# Tuning a minibinder against a brine shrimp protein

The starting design is a 92-residue minibinder modelled against Craniofacial development protein 2-like from Artemia franciscana. Its third strand pairs with a target strand, its first helix rests against a target helix, and its third helix covers neighbouring strands and loops. Nobody has measured binding here; all structures and effects come from computational prediction.

Target sequence, possibly a single domain: MRTLDKFRIDIAGLSETRLTGFGTLNNETYHILYSGLETRKEAGVGMTLGSRAEKCLVDWEPINEQILRARFATSQAKLTVFVVYAPTNDTVDQIKNDFYRVLSNVVSKAHQHDIVTLCGDFNAKV

Starting binder: MSEALKELLEIMKKVLKERKIKNAIVIALDKDGNLRATPVNDDVDKISEEFNLDPDSLKSIMLIDVSGLSEEEAEEKIKKGIEILKEFLKSR

The predicted pose of the binder on its target:
């Protein structure tokens, strides 16, 4: 067992994964969660989990190619993490409004009292 | 602040109202590693005025509910939240 891991979480958000569908990938070092478009190899979000984070993972959900949710239970806190790849500011308003509507709905459903974190690419000004 | 940050703060305002959160902390991390934190309640407009971030460099934003916690419990929860944000910075 690695030393006292209970106080540290090793999580990283990924964007532009270009992976289709959703699922997990594993190698010797990382467990990767991903969420992308059904058939097109463009966009896509993911999350890398180190061994500490993987052991704490309670559940996760591929929302769409721009949003992924994962929930972790550590000894001191529970947290919900969203990886987000927001549309650019110059995107058509309908697409932006739809994105933020979906994001609002899923963030609102995070488990009560969890620490809630959004990370990733919130897209720069236009 | 960018339009995206305004949208994120509105989402956090909705969460505060829907869950009747009385005391919370919002913590933001920018791409240079700078942290900003502000206590928040139902008044989201005050959140926007007090959050003086570089609007184009937001990396992460976190909401921590501290309602009903002692000062010691809240400080520990906030410290853990900051540690989580720093771990995300290392992964870039």
């Amino acid at each position: 067992m690695r030393t006292l891991d209970k106080f540290r979480i090793d999580i990283a958000g990924l964007s532009e994964t270009r992976l289709t569908g959703f699922g997990t990938l594993n190698n010797e070092t990382y467990h990767i969660l991903y969420s992308g478009l059904e058939t097109r190899k463009e966009a896509g979000v993911g999350m890398t989990l180190g061994s500490r984070a993987e052991k704490c993972l309670v559940d996760w959900e591929p929302i769409n190619e721009q949003i992924l949710r994962a929930r972790f239970a550590t000894s001191q806190a529970k947290l919900t993490v969203f990886v987000v790849y927001a549309p650019t500011n110059d995107t058509v308003d309908q697409i932006k409004n739809d994105f933020y509507r979906v994001l609002s709905n899923v963030v609102s459903k995070a488990h009560q009292h969890d620490i809630v974190t959004l990370c990733g690419d919130f897209n720069a000004k236009v | 602040m960018s339009e995206a940050l305004k949208e994120l703060l509105e989402i956090m305002k909705k969460v505060l109202k829907e869950r009747k959160i009385k005391n919370a902390i919002v913590i933001a991390l920018d791409k240079d590693g700078n942290l900003r934190a502000t206590p928040v309640n139902d008044d989201v407009d005050k959140i926007s005025e007090e959050f003086n971030l570089d609007p184009d460099s937001l990396k992460s934003i976190m909401l921590i509910d501290v309602s009903g916690l002692s000062e010691e419990e809240a400080e520990e929860k906030i410290k853990k939240g900051i540690e989580i944000l720093k771990e995300f910075l290392k992964s870039r």

Each variant makes one replacement in the binder and is compared with the baseline, the best design so far.

## 1. Valine in place of Met62

Would you expect this to loosen the binder's hold?

Prediction: Yes, it loosens. Met62, on the pairing strand, lies against the target's Ile115 and Thr117. Valine touches only Thr117, so methionine's longer reach probably matters.

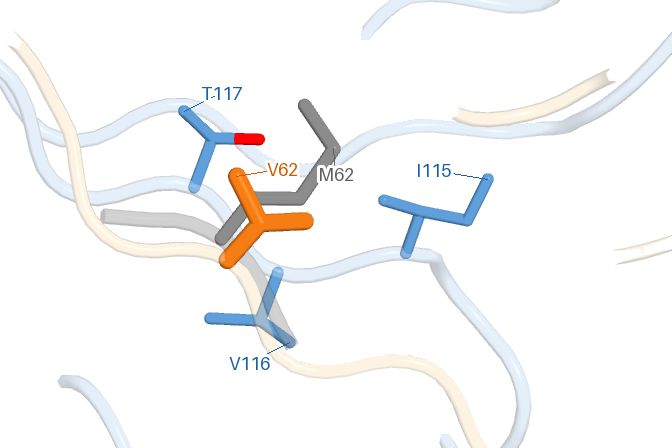
Valine in place of Met62 near Ile115, Val116 and Thr117, with the old side chain gray, the new one orange and target residues blue. Each close-up shows one of several predicted models, with close polar atoms joined by dashes; the text follows the consensus of the predictions, so the two can differ.

## 2. Isoleucine in place of Ser91

How does this alter the interaction?

Prediction: It is essentially unaltered. Near the binder's tail, Ser91 hydrogen-bonds to the backbone of the target's Ile11. Isoleucine instead nestles against the target's Cys119 and Gly120, and nearby contacts reshuffle in an apparently even trade.

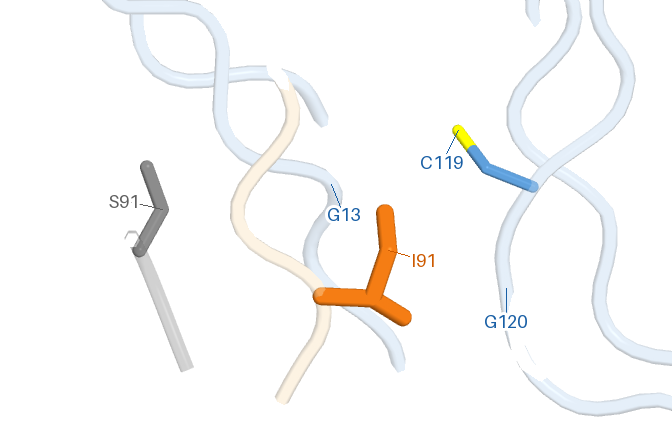
Isoleucine in place of Ser91 near the target's Gly13, Cys119 and Gly120, with the old binder overlaid on the new pose.

## 3. Tyrosine in place of Ile61

How does this affect the favourability of binding?

Prediction: It falls sharply. Ile61 sits within the pairing strand, bonded backbone to backbone with the target's Leu118. With tyrosine, no reliable bound arrangement emerges, perhaps because the bulky ring and its hydroxyl cannot fit.

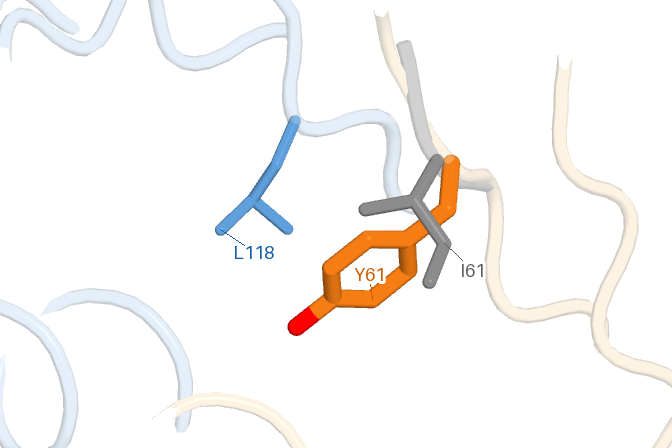
Tyrosine in place of Ile61, with the target's Leu118.

## 4. Tryptophan in place of Asp56

Should this replacement be avoided?

Prediction: Not necessarily; it is neutral. Neither residue makes lasting contact with the target from this loop, which may explain why such different side chains fare alike.

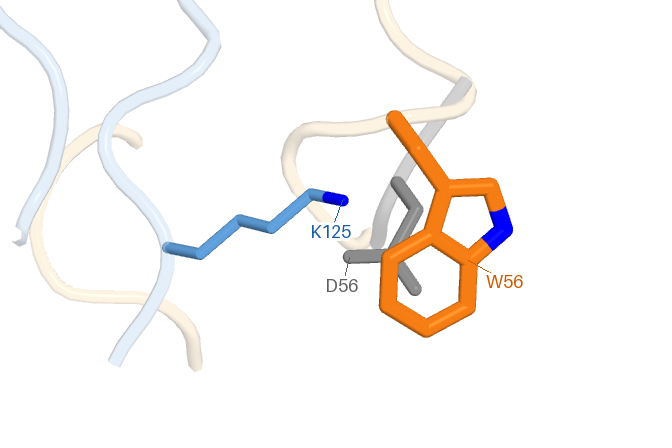
Tryptophan in place of Asp56, with the target's Lys125.

## 5. Glutamine in place of Leu8

Does this variant gain binding?

Prediction: No, it loses a great deal. Leu8, in the first helix, leans on the target's Phe122. Glutamine leaves the binder's placement uncertain, plausibly because a polar amide is a poor partner for that hydrophobic patch.

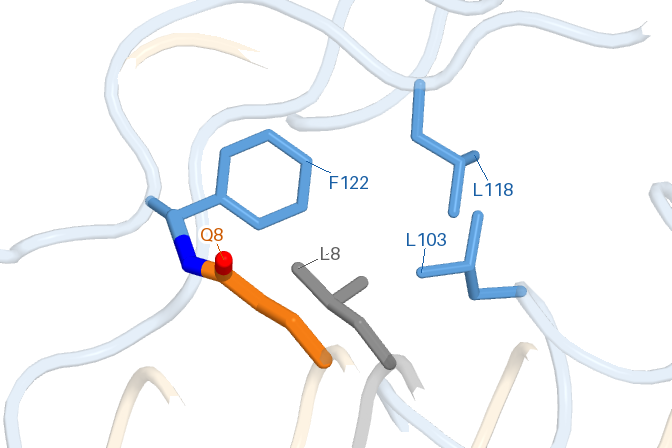
Glutamine in place of Leu8, with the target's Leu103, Leu118 and Phe122.

## 6. Tyrosine in place of Arg19

Does this variant outperform the baseline?

Prediction: No, they perform alike. From the first helix, Arg19 hydrogen-bonds to the target's backbone at Ser108, Ala110 and His111. Tyrosine gives up the His111 bond but rests against Gln112, suggesting that positive charge is dispensable here.

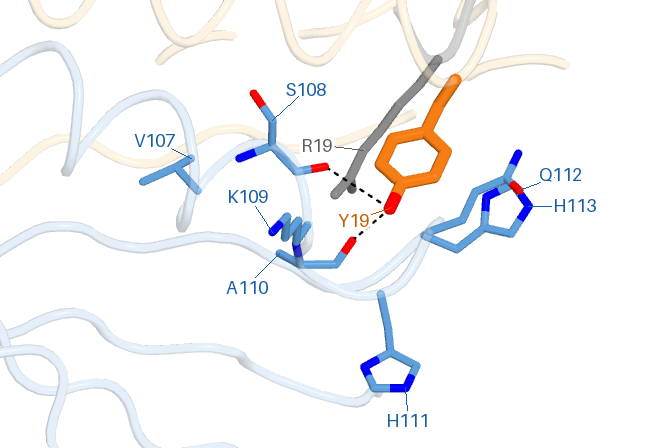
Tyrosine in place of Arg19, beside target residues Val107 through His113.

## 7. Lysine in place of Glu83

Would you expect this to weaken the binder's grip?

Prediction: No, the grip is about the same. Glu83, in the third helix, has no stable target partner, and lysine only grazes the target's Gln76. The position seems too peripheral for charge reversal to matter.

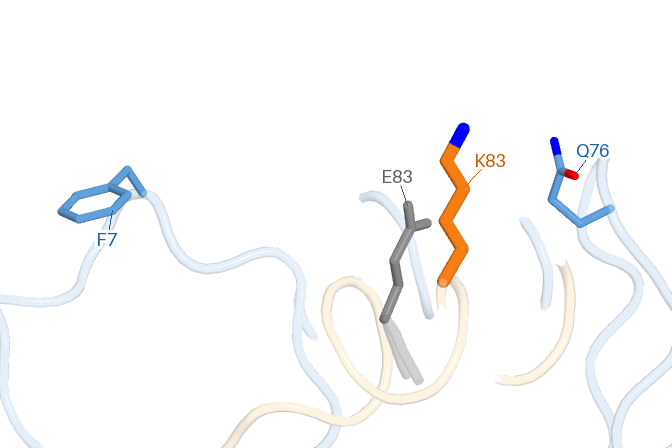
Lysine in place of Glu83, with the target's Phe7 and Gln76.

## 8. Glutamine in place of Lys59

What does this do to the interaction?

Prediction: It changes little. This strand position hydrogen-bonds to the target's Gly120 through the two backbones, which glutamine manages just as lysine does.

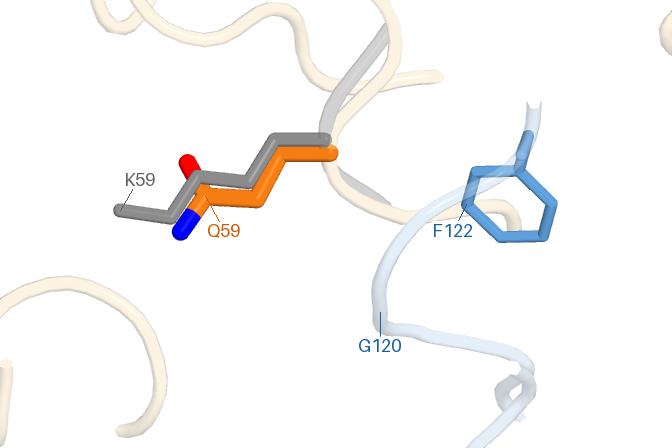
Glutamine in place of Lys59, with the target's Gly120 and Phe122.

## 9. Threonine in place of Arg19

Does binding become more or less favourable?

Prediction: It becomes less favourable. Threonine loses arginine's hydrogen bonds to the target backbone and merely brushes Ser108 and Gln112. Unlike arginine and tyrosine, it appears too short to bridge the gap.

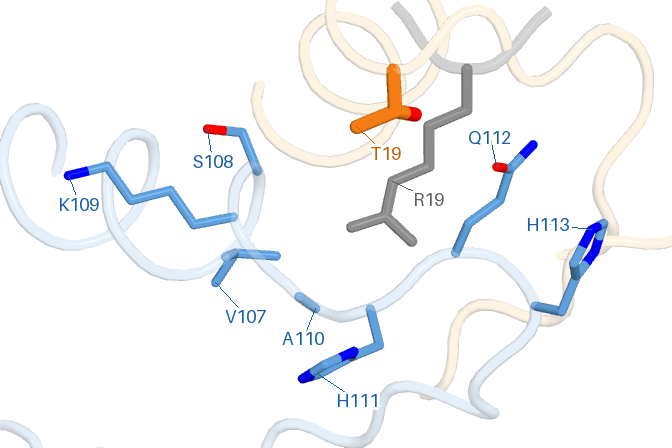
Threonine in place of Arg19, beside target residues Val107 through His113.

## 10. Tyrosine in place of Ser60

Is this a replacement to avoid?

Prediction: Yes, binding drops. Both residues touch the target's Cys119 from the pairing strand, but with tyrosine the binder's Phe88 leaves Ala12 and Cys119. Crowding is possible, though neutral variants 2 and 7 lose those contacts too, so the cause is unclear.

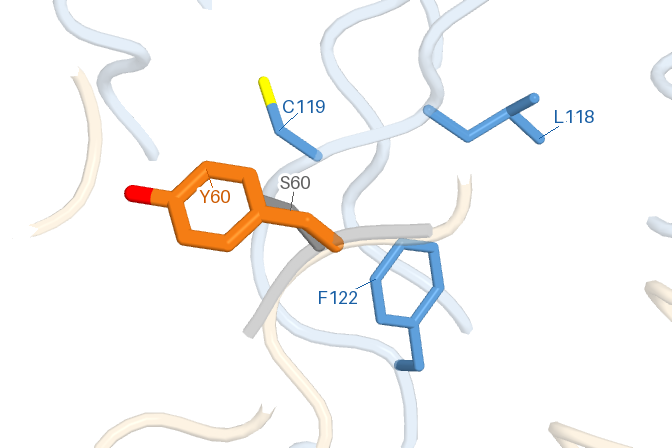
Tyrosine in place of Ser60, with the target's Leu118, Cys119 and Phe122.

## 11. Tyrosine in place of Lys90

Should this count as a gain-of-binding variant?

Prediction: No, it is neutral. Lys90 ends the third helix close to the target's Arg8, another positive charge. Tyrosine removes that pairing and finds no lasting contact, so any repulsion was probably mild.

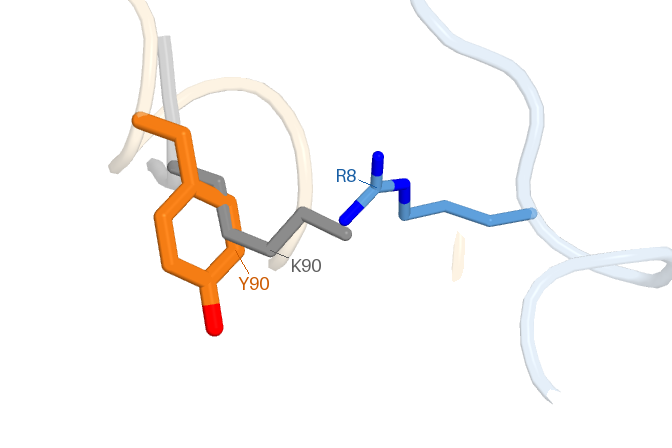
Tyrosine in place of Lys90, with the target's Arg8.

## 12. Phenylalanine in place of Ile61

Does this variant bind better than the baseline?

Prediction: No, it underperforms. Phenylalanine keeps the backbone bond to the target's Leu118 and adds side-chain contact there, yet the binder's Ile64 slips off the target's Ile115. Aromatic bulk may strain the strand pairing, with tyrosine's hydroxyl making the fit worse still.

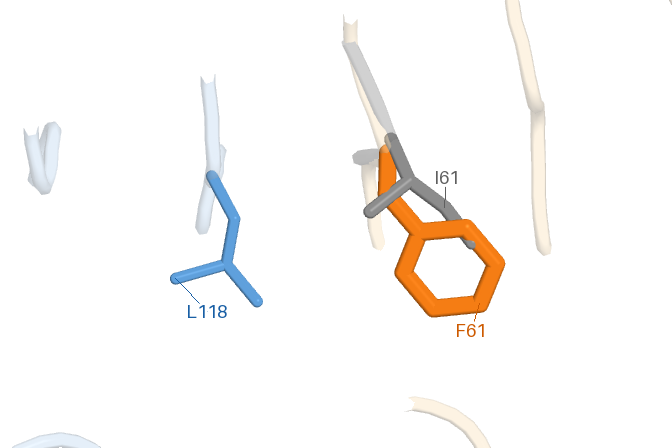
Phenylalanine in place of Ile61, with the target's Leu118.

## 13. Glutamine in place of Arg19

Would you expect this to loosen the hold on the target?

Prediction: No, it tightens it, and this variant becomes the baseline. Glutamine gives up arginine's bonds to the target's Ser108 and His111 but keeps the one to Ala110. It also settles against Gln112 and bonds to it through its own backbone.

Elsewhere, the binder's Asp56 bonds to the target's Ala124 backbone, Asp65 nestles against His113, and Phe88 trades Ala12 for Thr117. Glutamine may be long enough to reach the target's loop, unlike threonine, while seating more snugly than arginine or tyrosine.

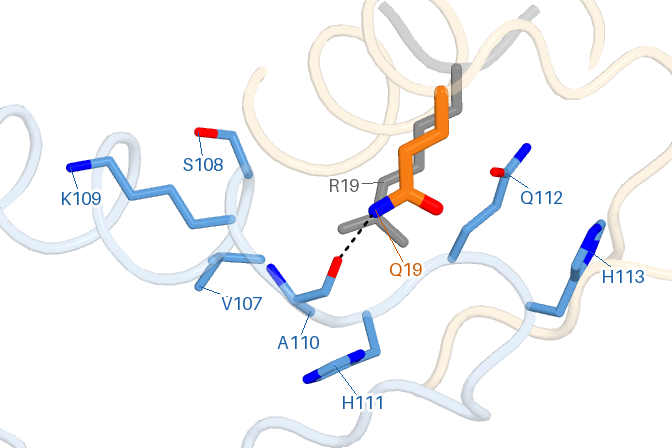
Glutamine in place of Arg19, beside target residues Val107 through His113.

## 14. Leucine in place of Val15

How does the interaction respond?

Prediction: It stays much the same. Val15, in the first helix, touches the target's Val107, and leucine extends to Ser108 and Val116 as well. Polar contacts elsewhere are both gained and lost, and the wider footprint brings no clear benefit.

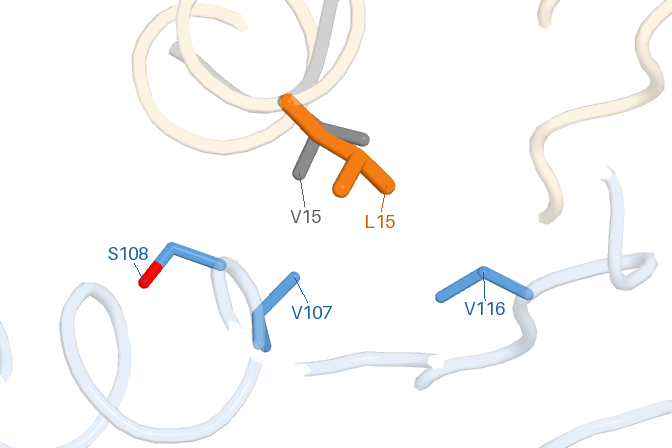
Leucine in place of Val15, with the target's Val107, Ser108 and Val116.

## 15. Tyrosine in place of Lys80

What happens to the favourability of binding?

Prediction: It goes up, and this variant becomes the baseline. From the third helix, Lys80 touches only the target's Gln76. Tyrosine spreads across Phe7, Thr74, Gln76 and Ala77 and hydrogen-bonds to Thr74. A broad ring with a polar tip seems well matched to this partly hydrophobic, partly polar surface.

The binder's Glu87 also gains bonds to the target's backbone at Ile9 and Asp10, while Asp56 switches from Ala124 to Asn123.

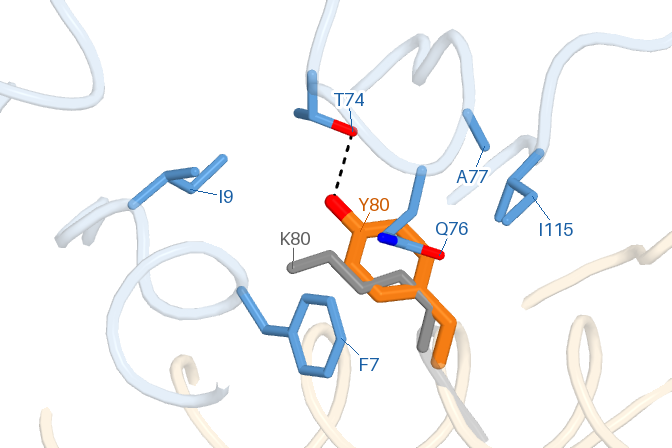
Tyrosine in place of Lys80, with target residues including Phe7, Thr74, Gln76 and Ala77.

## 16. Leucine in place of Ile47

Should we steer clear of this replacement?

Prediction: Not necessarily; it makes little difference. Neither residue engages the target from the second helix. The binder's Gln19 picks up a bond to the target's His113 backbone, without evident gain.

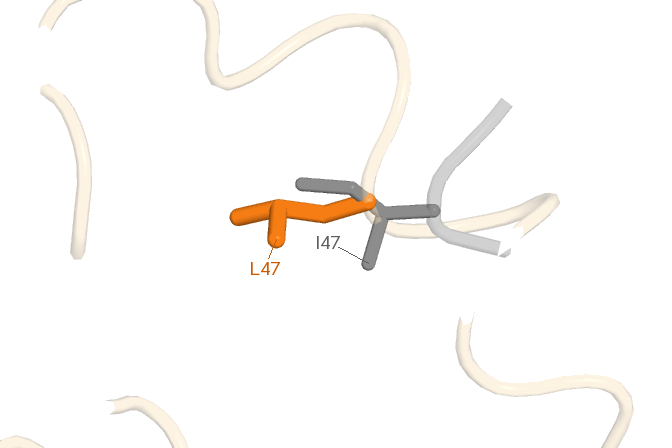
Leucine in place of Ile47, with no target residue near enough to draw.

## What this target wants

The best design is variant 15, carrying glutamine in place of Arg19 and tyrosine in place of Lys80. It has a confidently modelled interface and is predicted to bind far better than the start.

Final binder: MSEALKELLEIMKKVLKEQKIKNAIVIALDKDGNLRATPVNDDVDKISEEFNLDPDSLKSIMLIDVSGLSEEEAEEKIKYGIEILKEFLKSR

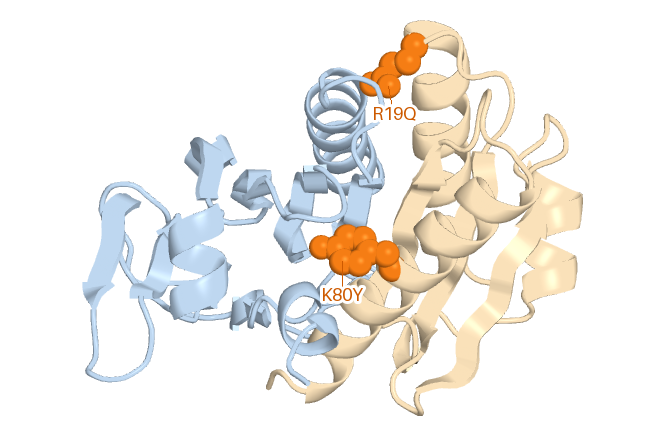
The final complex, with the target pale blue, the binder pale orange and the replaced side chains as orange spheres.

The predictions favour an intact pairing strand, with binder residues 59, 61 and 63 bonded to the target's backbone at Gly120, Leu118 and Val116. Along it, they prefer small serine at 60, isoleucine at 61 and long, hydrophobic methionine at 62.

On the helices, they favour hydrophobic leucine at 8 against the target's Phe122, glutamine at 19 reaching the loop around Gln112, and tyrosine at 80 beside Phe7 and Thr74. The binder's Ile11, Ile84 and Phe88 add hydrophobic contact, though none was varied. Positions 15, 47, 56, 59, 83, 90 and 91 each tolerate the one replacement tried, without clear gain.

The predictions argue against aromatic bulk at 60 or 61, a polar amide at 8, and short side chains such as threonine at 19 or valine at 62.